# Nanobody designs against a DUF2750 domain-containing protein from Pseudomonadota

Target sequence: MIVNQKQLEAVFALPERKKFEYFIKKVADQEQAWGLYCEGWAMAGTNDGRQVLLLWPAREFAEVCRSAQWERFEPRSISVYDLINNVIPVIKTEGNLIGVLYGPDGRGVIPAFSDFEAALDYELGKF

Starting nanobody, numbered sequentially: EVQLVESGGGLVQTGGSLRLSCTASGSISSFFLMGWYRQVPGTQYELVAGIFKSGTPFYEDSVKGRFTISRDNAKNTLYLQMNSLKPEDTGMYYCAGHDLKESKNSWGQGTQVTVSS

The two are predicted to dock like this:
Amino acid sequence: MIVNQKQLEAVFALPERKKFEYFIKKVADQEQAWGLYCEGWAMAGTNDGRQVLLLWPAREFAEVCRSAQWERFEPRSISVYDLINNVIPVIKTEGNLIGVLYGPDGRGVIPAFSDFEAALDYELGKF
Amino acid sequence: EVQLVESGGGLVQTGGSLRLSCTASGSISSFFLMGWYRQVPGTQYELVAGIFKSGTPFYEDSVKGRFTISRDNAKNTLYLQMNSLKPEDTGMYYCAGHDLKESKNSWGQGTQVTVSS
Repeated sequence: MIVNQKQLEAVFALPERKKFEYFIKKVADQEQAWGLYCEGWAMAGTNDGRQVLLLWPAREFAEVCRSAQWERFEPRSISVYDLINNVIPVIKTEGNLIGVLYGPDGRGVIPAFSDFEAALDYELGKF
Repeated sequence: EVQLVESGGGLVQTGGSLRLSCTASGSISSFFLMGWYRQVPGTQYELVAGIFKSGTPFYEDSVKGRFTISRDNAKNTLYLQMNSLKPEDTGMYYCAGHDLKESKNSWGQGTQVTVSS
């Protein structure tokens, strides 16, 4: 998917509900999500000690967020099927979280796993 | 390659103000995103403020209302006005720019800000 600079800024500025909806639609449509990878996936910390796996709906969104601590990381895709079947179960078992569409301002959405899984299943089930 | 050079740091008392400047060796219009980051030794970089090419700014919560970021494309300079400074604002401040088309980050060497109580 090719995302121009104007679209990048507009999507990062969306309210949380709309960020989540945009992420789900694009991930289901493209059948992949994007993370930042360098000998492991980029994770943000929370104050309570949990970690947040950071995901984006396209390569360009992840690329914008490579600044500071993620500079050596590269955008890498995860198939939506691997996300559902392997990644989400592991993150849940570890007691960690998934964050979507975190912007360069450090703000994004942490959906409840039930909402995340249900939204993906719904969008992937469309014909 | 665009080089970034920060200036304007220094020692200031709590409640004081500083204005940081970041001057580029070339045009900053190529940067989709520019920002100020800070680091206390032994910690990770922390975003302070950023500004999109469009001029839209954003701020880390702890500085919102006290700091103002701006960019002047004609002077190829990024600014950070820091008001109501607190000891926790102490750190090395770095200017950065991200060229989305070239997939490239540019960083300055940093300028020290020290806020005494």

All structures and outcomes here were computed, and none was measured.

## N105D

The starting nanobody was the first reference, and its CDR3 residue N105 lay against target E71. Following N105D, the binder was predicted to bind far more weakly. No reliable binding pose emerged, plausibly because a negative charge had replaced a neutral amide beside a glutamate.

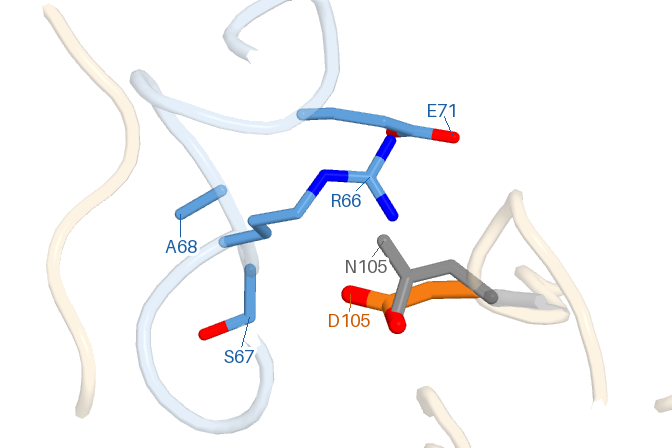
Binder replacement N105D, overlaid on the earlier pose near target R66, S67, A68 and E71, with the old side chain gray, the new one orange and the target's residues blue. Only one of the repeated predictions is pictured each time, with dashes for its possible hydrogen bonds; the text follows the consensus of the predictions, so the two can differ.

## L33Y

In CDR1, the binder's L33 rested on target P104. For L33Y, the predicted binding verdict was strongly unfavorable. The model found no convincing placement, which suggested that a rigid aromatic ring was too bulky for the space beside the proline.

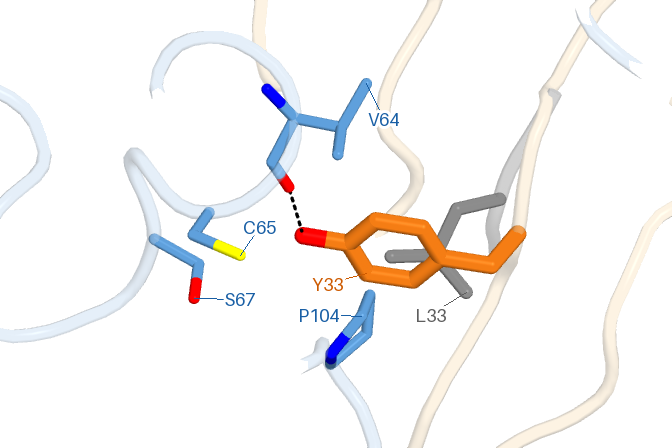
Binder replacement L33Y with target V64, C65, S67 and P104.

## F52I

The binder's F52, in CDR2, touched both target E9, in a helix, and target P104, in a loop. The predicted outcome of F52I was a large loss of binding. The complex could not be modelled with confidence. Isoleucine kept the hydrophobic character but probably lacked the reach and flat face of the ring.

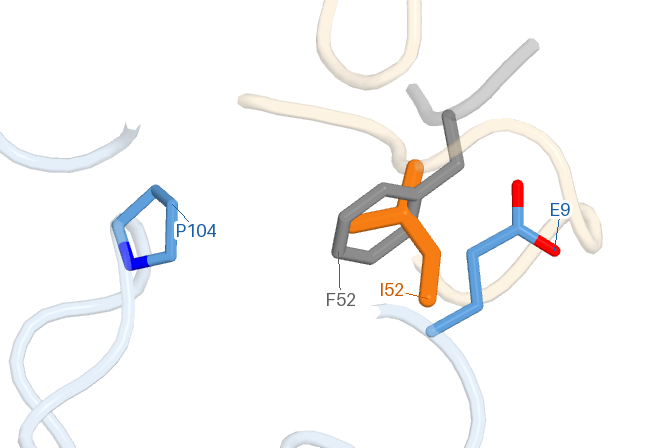
Binder replacement F52I with target E9 and P104.

## F52Y

F52Y added a hydroxyl to the same ring between target E9 and P104. Compared with the reference, this design was predicted to bind better, and it became the new reference.

Y52 still lay against target E9, but no longer touched P104 and showed no hydrogen bond, so the contacts did not explain the gain. A ring with a polar tip may simply have suited the partly charged surroundings.

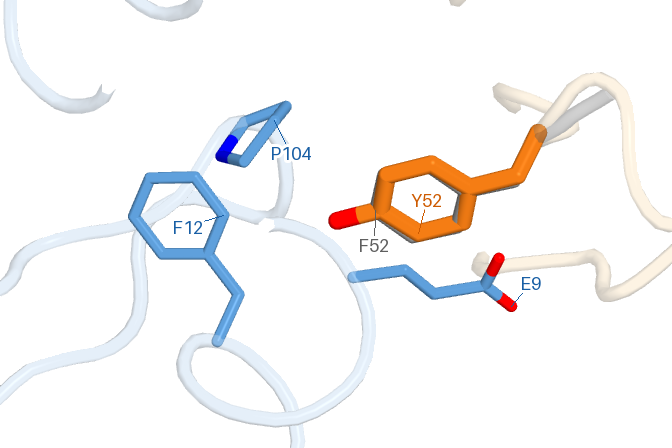
Binder replacement F52Y with target E9, F12 and P104.

## H98S

In CDR3, the binder's H98 hydrogen-bonded to both the backbone and the side chain of target E63. The prediction for H98S was a steep loss of affinity.

S98 kept no stable contact with the target, and binder L100 and S103 also lost their hold on target E63. Serine was probably too short to anchor the loop there.

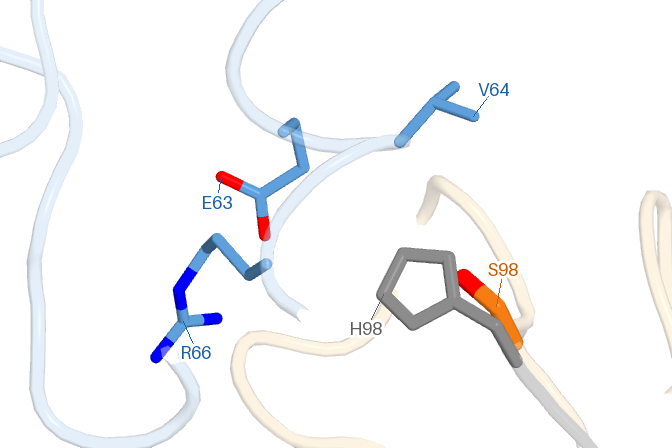
Binder replacement H98S with target E63, V64 and R66.

## N105T

The binder's N105 still leaned on target E71. Following N105T, the design was expected to bind more weakly than the reference.

T105 only grazed target S67, while binder W107 gained packing against target E71. Threonine avoided the charge of aspartate, but its short, branched side chain apparently could not stand in for the amide.

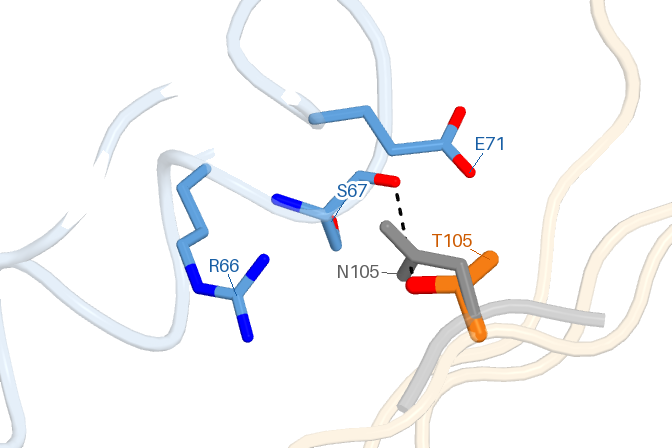
Binder replacement N105T with target R66, S67 and E71.

## Y52N

The reference's Y52 sat against target E9. For Y52N, the computed verdict on binding was heavily unfavorable. No dependable pose was found. A small amide offered polarity but presumably left much of the ring's space empty.

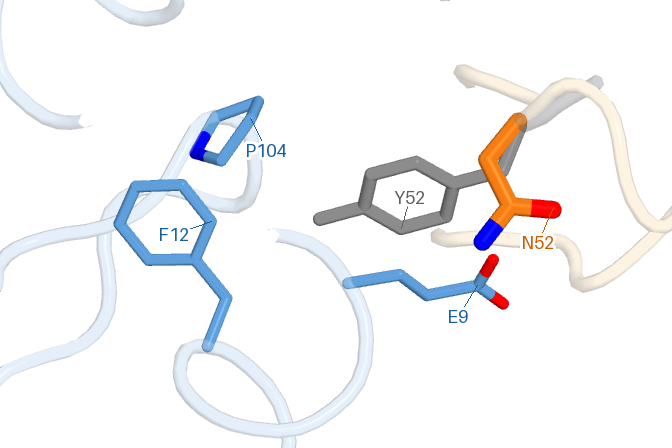
Binder replacement Y52N, overlaid on the earlier pose near target E9, F12 and P104.

## Y52K

Y52K put a positive charge where the binder's tyrosine had touched target E9. The expected outcome was a large loss of binding. The model could not settle on a pose. Although lysine could in principle pair with glutamate, the site seemed to need a broad packing surface more than an opposite charge.

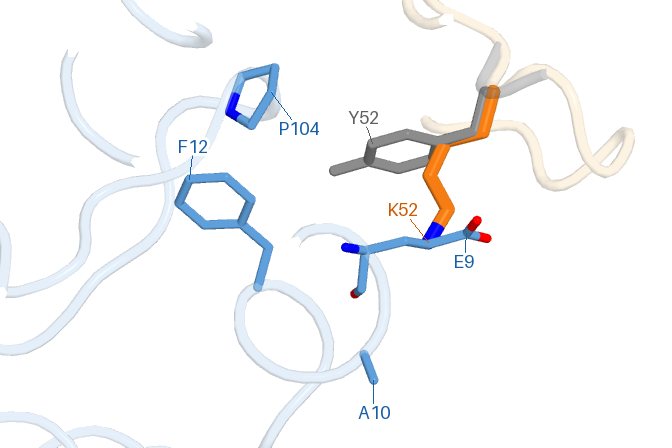
Binder replacement Y52K, overlaid on the earlier pose near target E9, A10, F12 and P104.

## Y52H

Y52H exchanged the binder's ring beside target E9 for an imidazole. Set against the reference, its predicted binding was far worse. Its placement was also uncertain. Aromaticity alone was apparently insufficient, perhaps because histidine is smaller and more polar than phenylalanine or tyrosine.

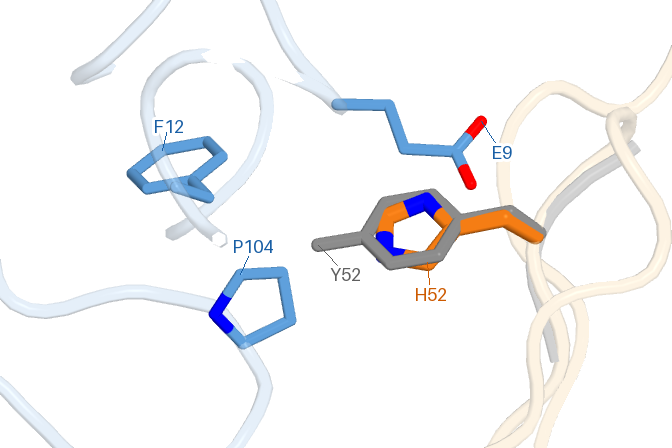
Binder replacement Y52H, overlaid on the earlier pose near target E9, F12 and P104.

## S54Y

In CDR2, the binder's S54 made a hydrogen bond to target E9. The prediction for S54Y was a gain of affinity, and this design, also carrying F52Y, became the reference.

Y54 spread over target Q5, K6 and E9 and hydrogen-bonded to E9 through its own backbone. Binder F32 gained packing on target E9, and binder Y52 reached target F12 and P104. The ring likely helped by covering the hydrocarbon stems of polar helix residues, while the neighboring rings seated more closely.

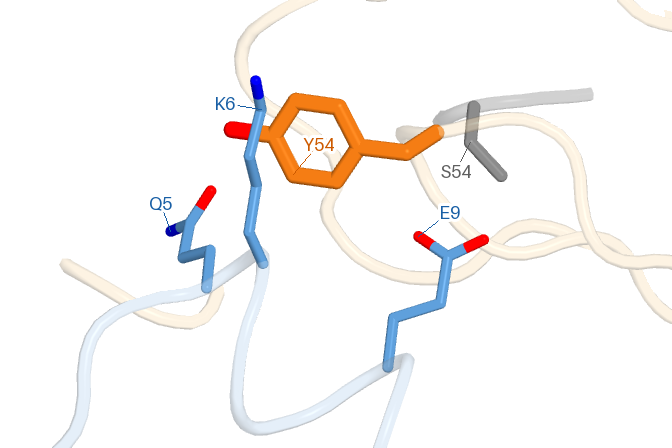
Binder replacement S54Y with target Q5, K6 and E9.

## F58R

The binder's F58, also in CDR2, covered target P104 and D105. Following F58R, binding was predicted to be much weaker. No credible pose resulted. Any attraction to the aspartate apparently failed to make up for the ring, a natural packing partner for proline.

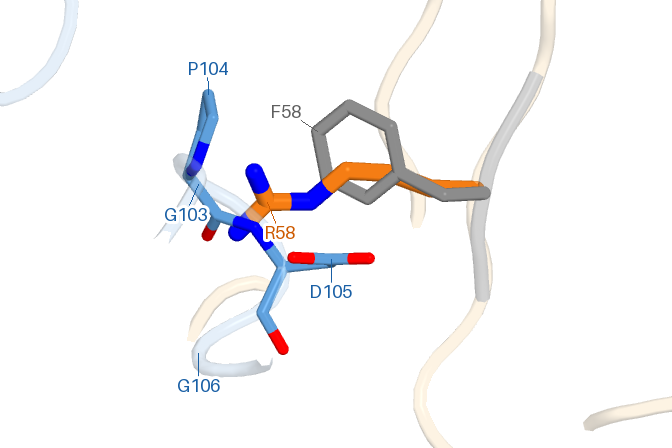
Binder replacement F58R, overlaid on the earlier pose near target G103, P104, D105 and G106.

## Y52I

With binder Y54 in place, Y52 now touched target E9, F12 and P104. For Y52I, the predicted verdict was sharply unfavorable. As with the earlier isoleucine, the pose was unresolved. The nearby Y54 evidently did not relieve the need for a six-membered aromatic ring here.

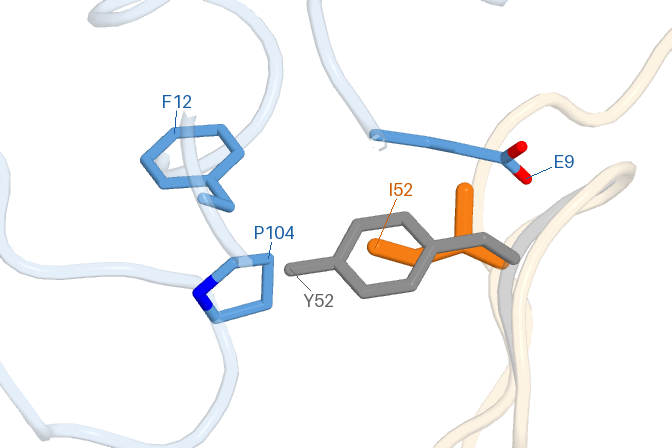
Binder replacement Y52I with target E9, F12 and P104.

## H98R

The binder's H98 lay against target E63 and hydrogen-bonded to its backbone and side chain. The computed outcome of H98R was a gain in binding, and it joined F52Y and S54Y in the reference.

R98 formed a salt bridge with target E63, hydrogen-bonded to the backbones of target E63 and R66, and lay along R66. In the binder, L47 gained contact with target D105 and the Y59 backbone bonded to target R107, while S103 lost a backbone bond to target R66. Arginine's reach, charge and multiple donors probably outweighed the nearby positive charge of R66.

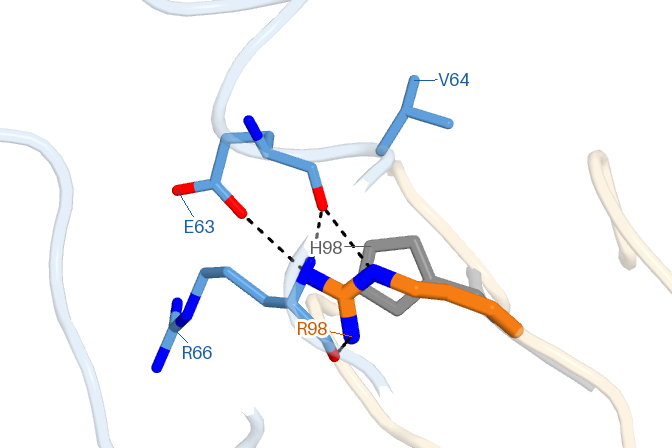
Binder replacement H98R with target E63, V64 and R66.

## L33R

The binder's L33 remained in contact with target P104. Measured only in the model against the reference, L33R had far worse predicted binding.

R33 touched target V64 and P104 and hydrogen-bonded to target S67 and the V64 backbone, so the contacts alone did not explain the loss. Burying a charge may have been costly, and both this design and L33Y were consistent with a site suited to a compact nonpolar residue.

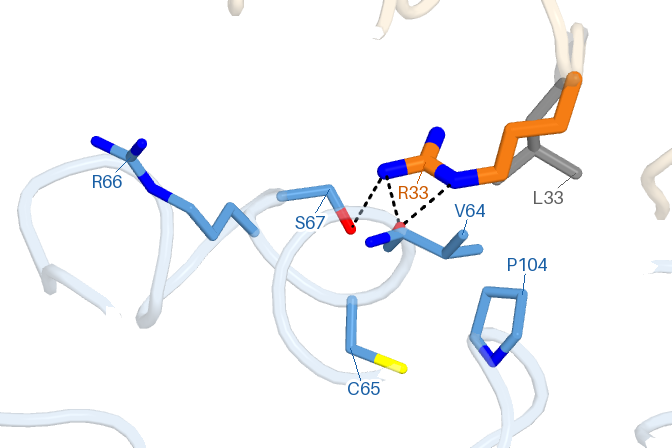
Binder replacement L33R with target V64, C65, R66, S67 and P104.

## L100F

In CDR3, the binder's L100 nestled against target E63 and V64. The prediction for L100F was a loss of affinity.

F100 reached target Q5, L8, E60 and V64 but left E63. Binder R98 traded its bond to the target E63 backbone for one to the V64 backbone, and binder K101 and S103 gained packing on target E63 and R66, respectively. Binder L47 and Y59 lost their contacts with target D105 and R107. The larger ring may have shifted the binder, gaining local contacts at the expense of distant ones.

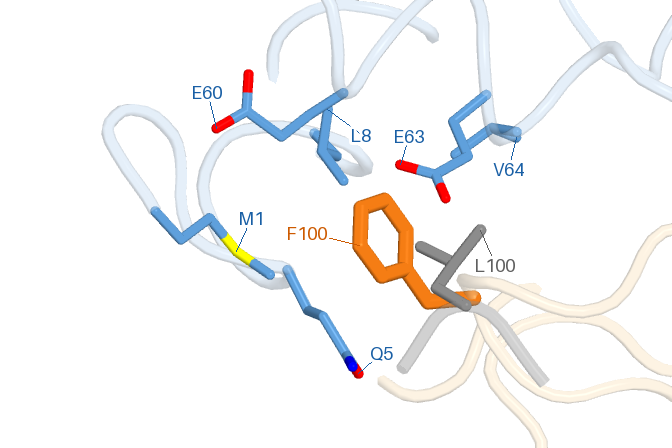
Binder replacement L100F with target M1, Q5, L8, E60, E63 and V64.

## F32L

In CDR1, the binder's F32 spanned target Q5, L8, E9 and V64. Following F32L, the design was expected to bind far more weakly.

L32 retained only target Q5 and L8. Binder S103 also lost side-chain hydrogen bonds to target E63 and R66, gaining a backbone bond to R66 instead. Leucine was probably too small to bridge the two helical segments.

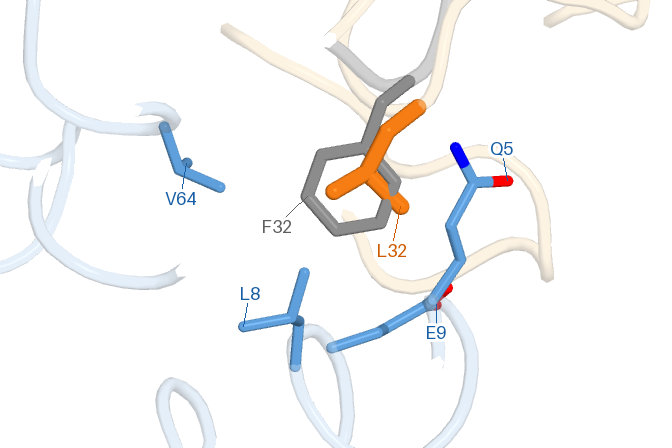
Binder replacement F32L with target Q5, L8, E9 and V64.

## The final design

The best design combined F52Y, S54Y and H98R. It was predicted to bind far better than the starting nanobody, with a confidently modelled interface.

Final sequence: EVQLVESGGGLVQTGGSLRLSCTASGSISSFFLMGWYRQVPGTQYELVAGIYKYGTPFYEDSVKGRFTISRDNAKNTLYLQMNSLKPEDTGMYYCAGRDLKESKNSWGQGTQVTVSS

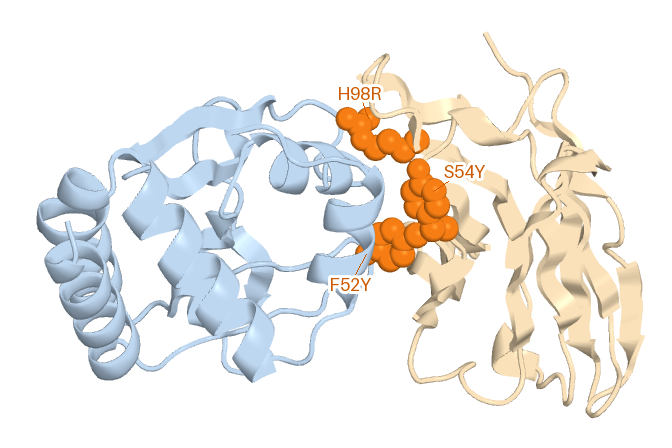
The whole final complex, with the target pale blue, the binder pale orange and the side chains that differ from the start as orange spheres.

## What this target wants from a binder

The predictions favored aromatic cover on the target helix around Q5 and E9. In the binder, this meant phenylalanine at 32, bridging to target V64, and tyrosines at 52 and 54. Position 52 tolerated only phenylalanine or tyrosine among the residues tried, with isoleucine, asparagine, lysine and histidine all strongly disfavored. Target E9 also took hydrogen bonds from binder residues 54 to 56.

At target P104, the predictions favored leucine at binder position 33 and phenylalanine at 58. Binder D61 paired with target R107, though that position was never varied. Around target E63 and R66, they favored a long, positive hydrogen-bond donor at binder position 98, leucine over phenylalanine at 100, and asparagine at 105 beside target E71.

The predictions argued against shrinking binder positions 32, 52 or 98, enlarging 33 or 100, placing an acid beside target E71, and giving up the rings at 52 or 58 for a positive charge merely because an acidic target residue lay nearby.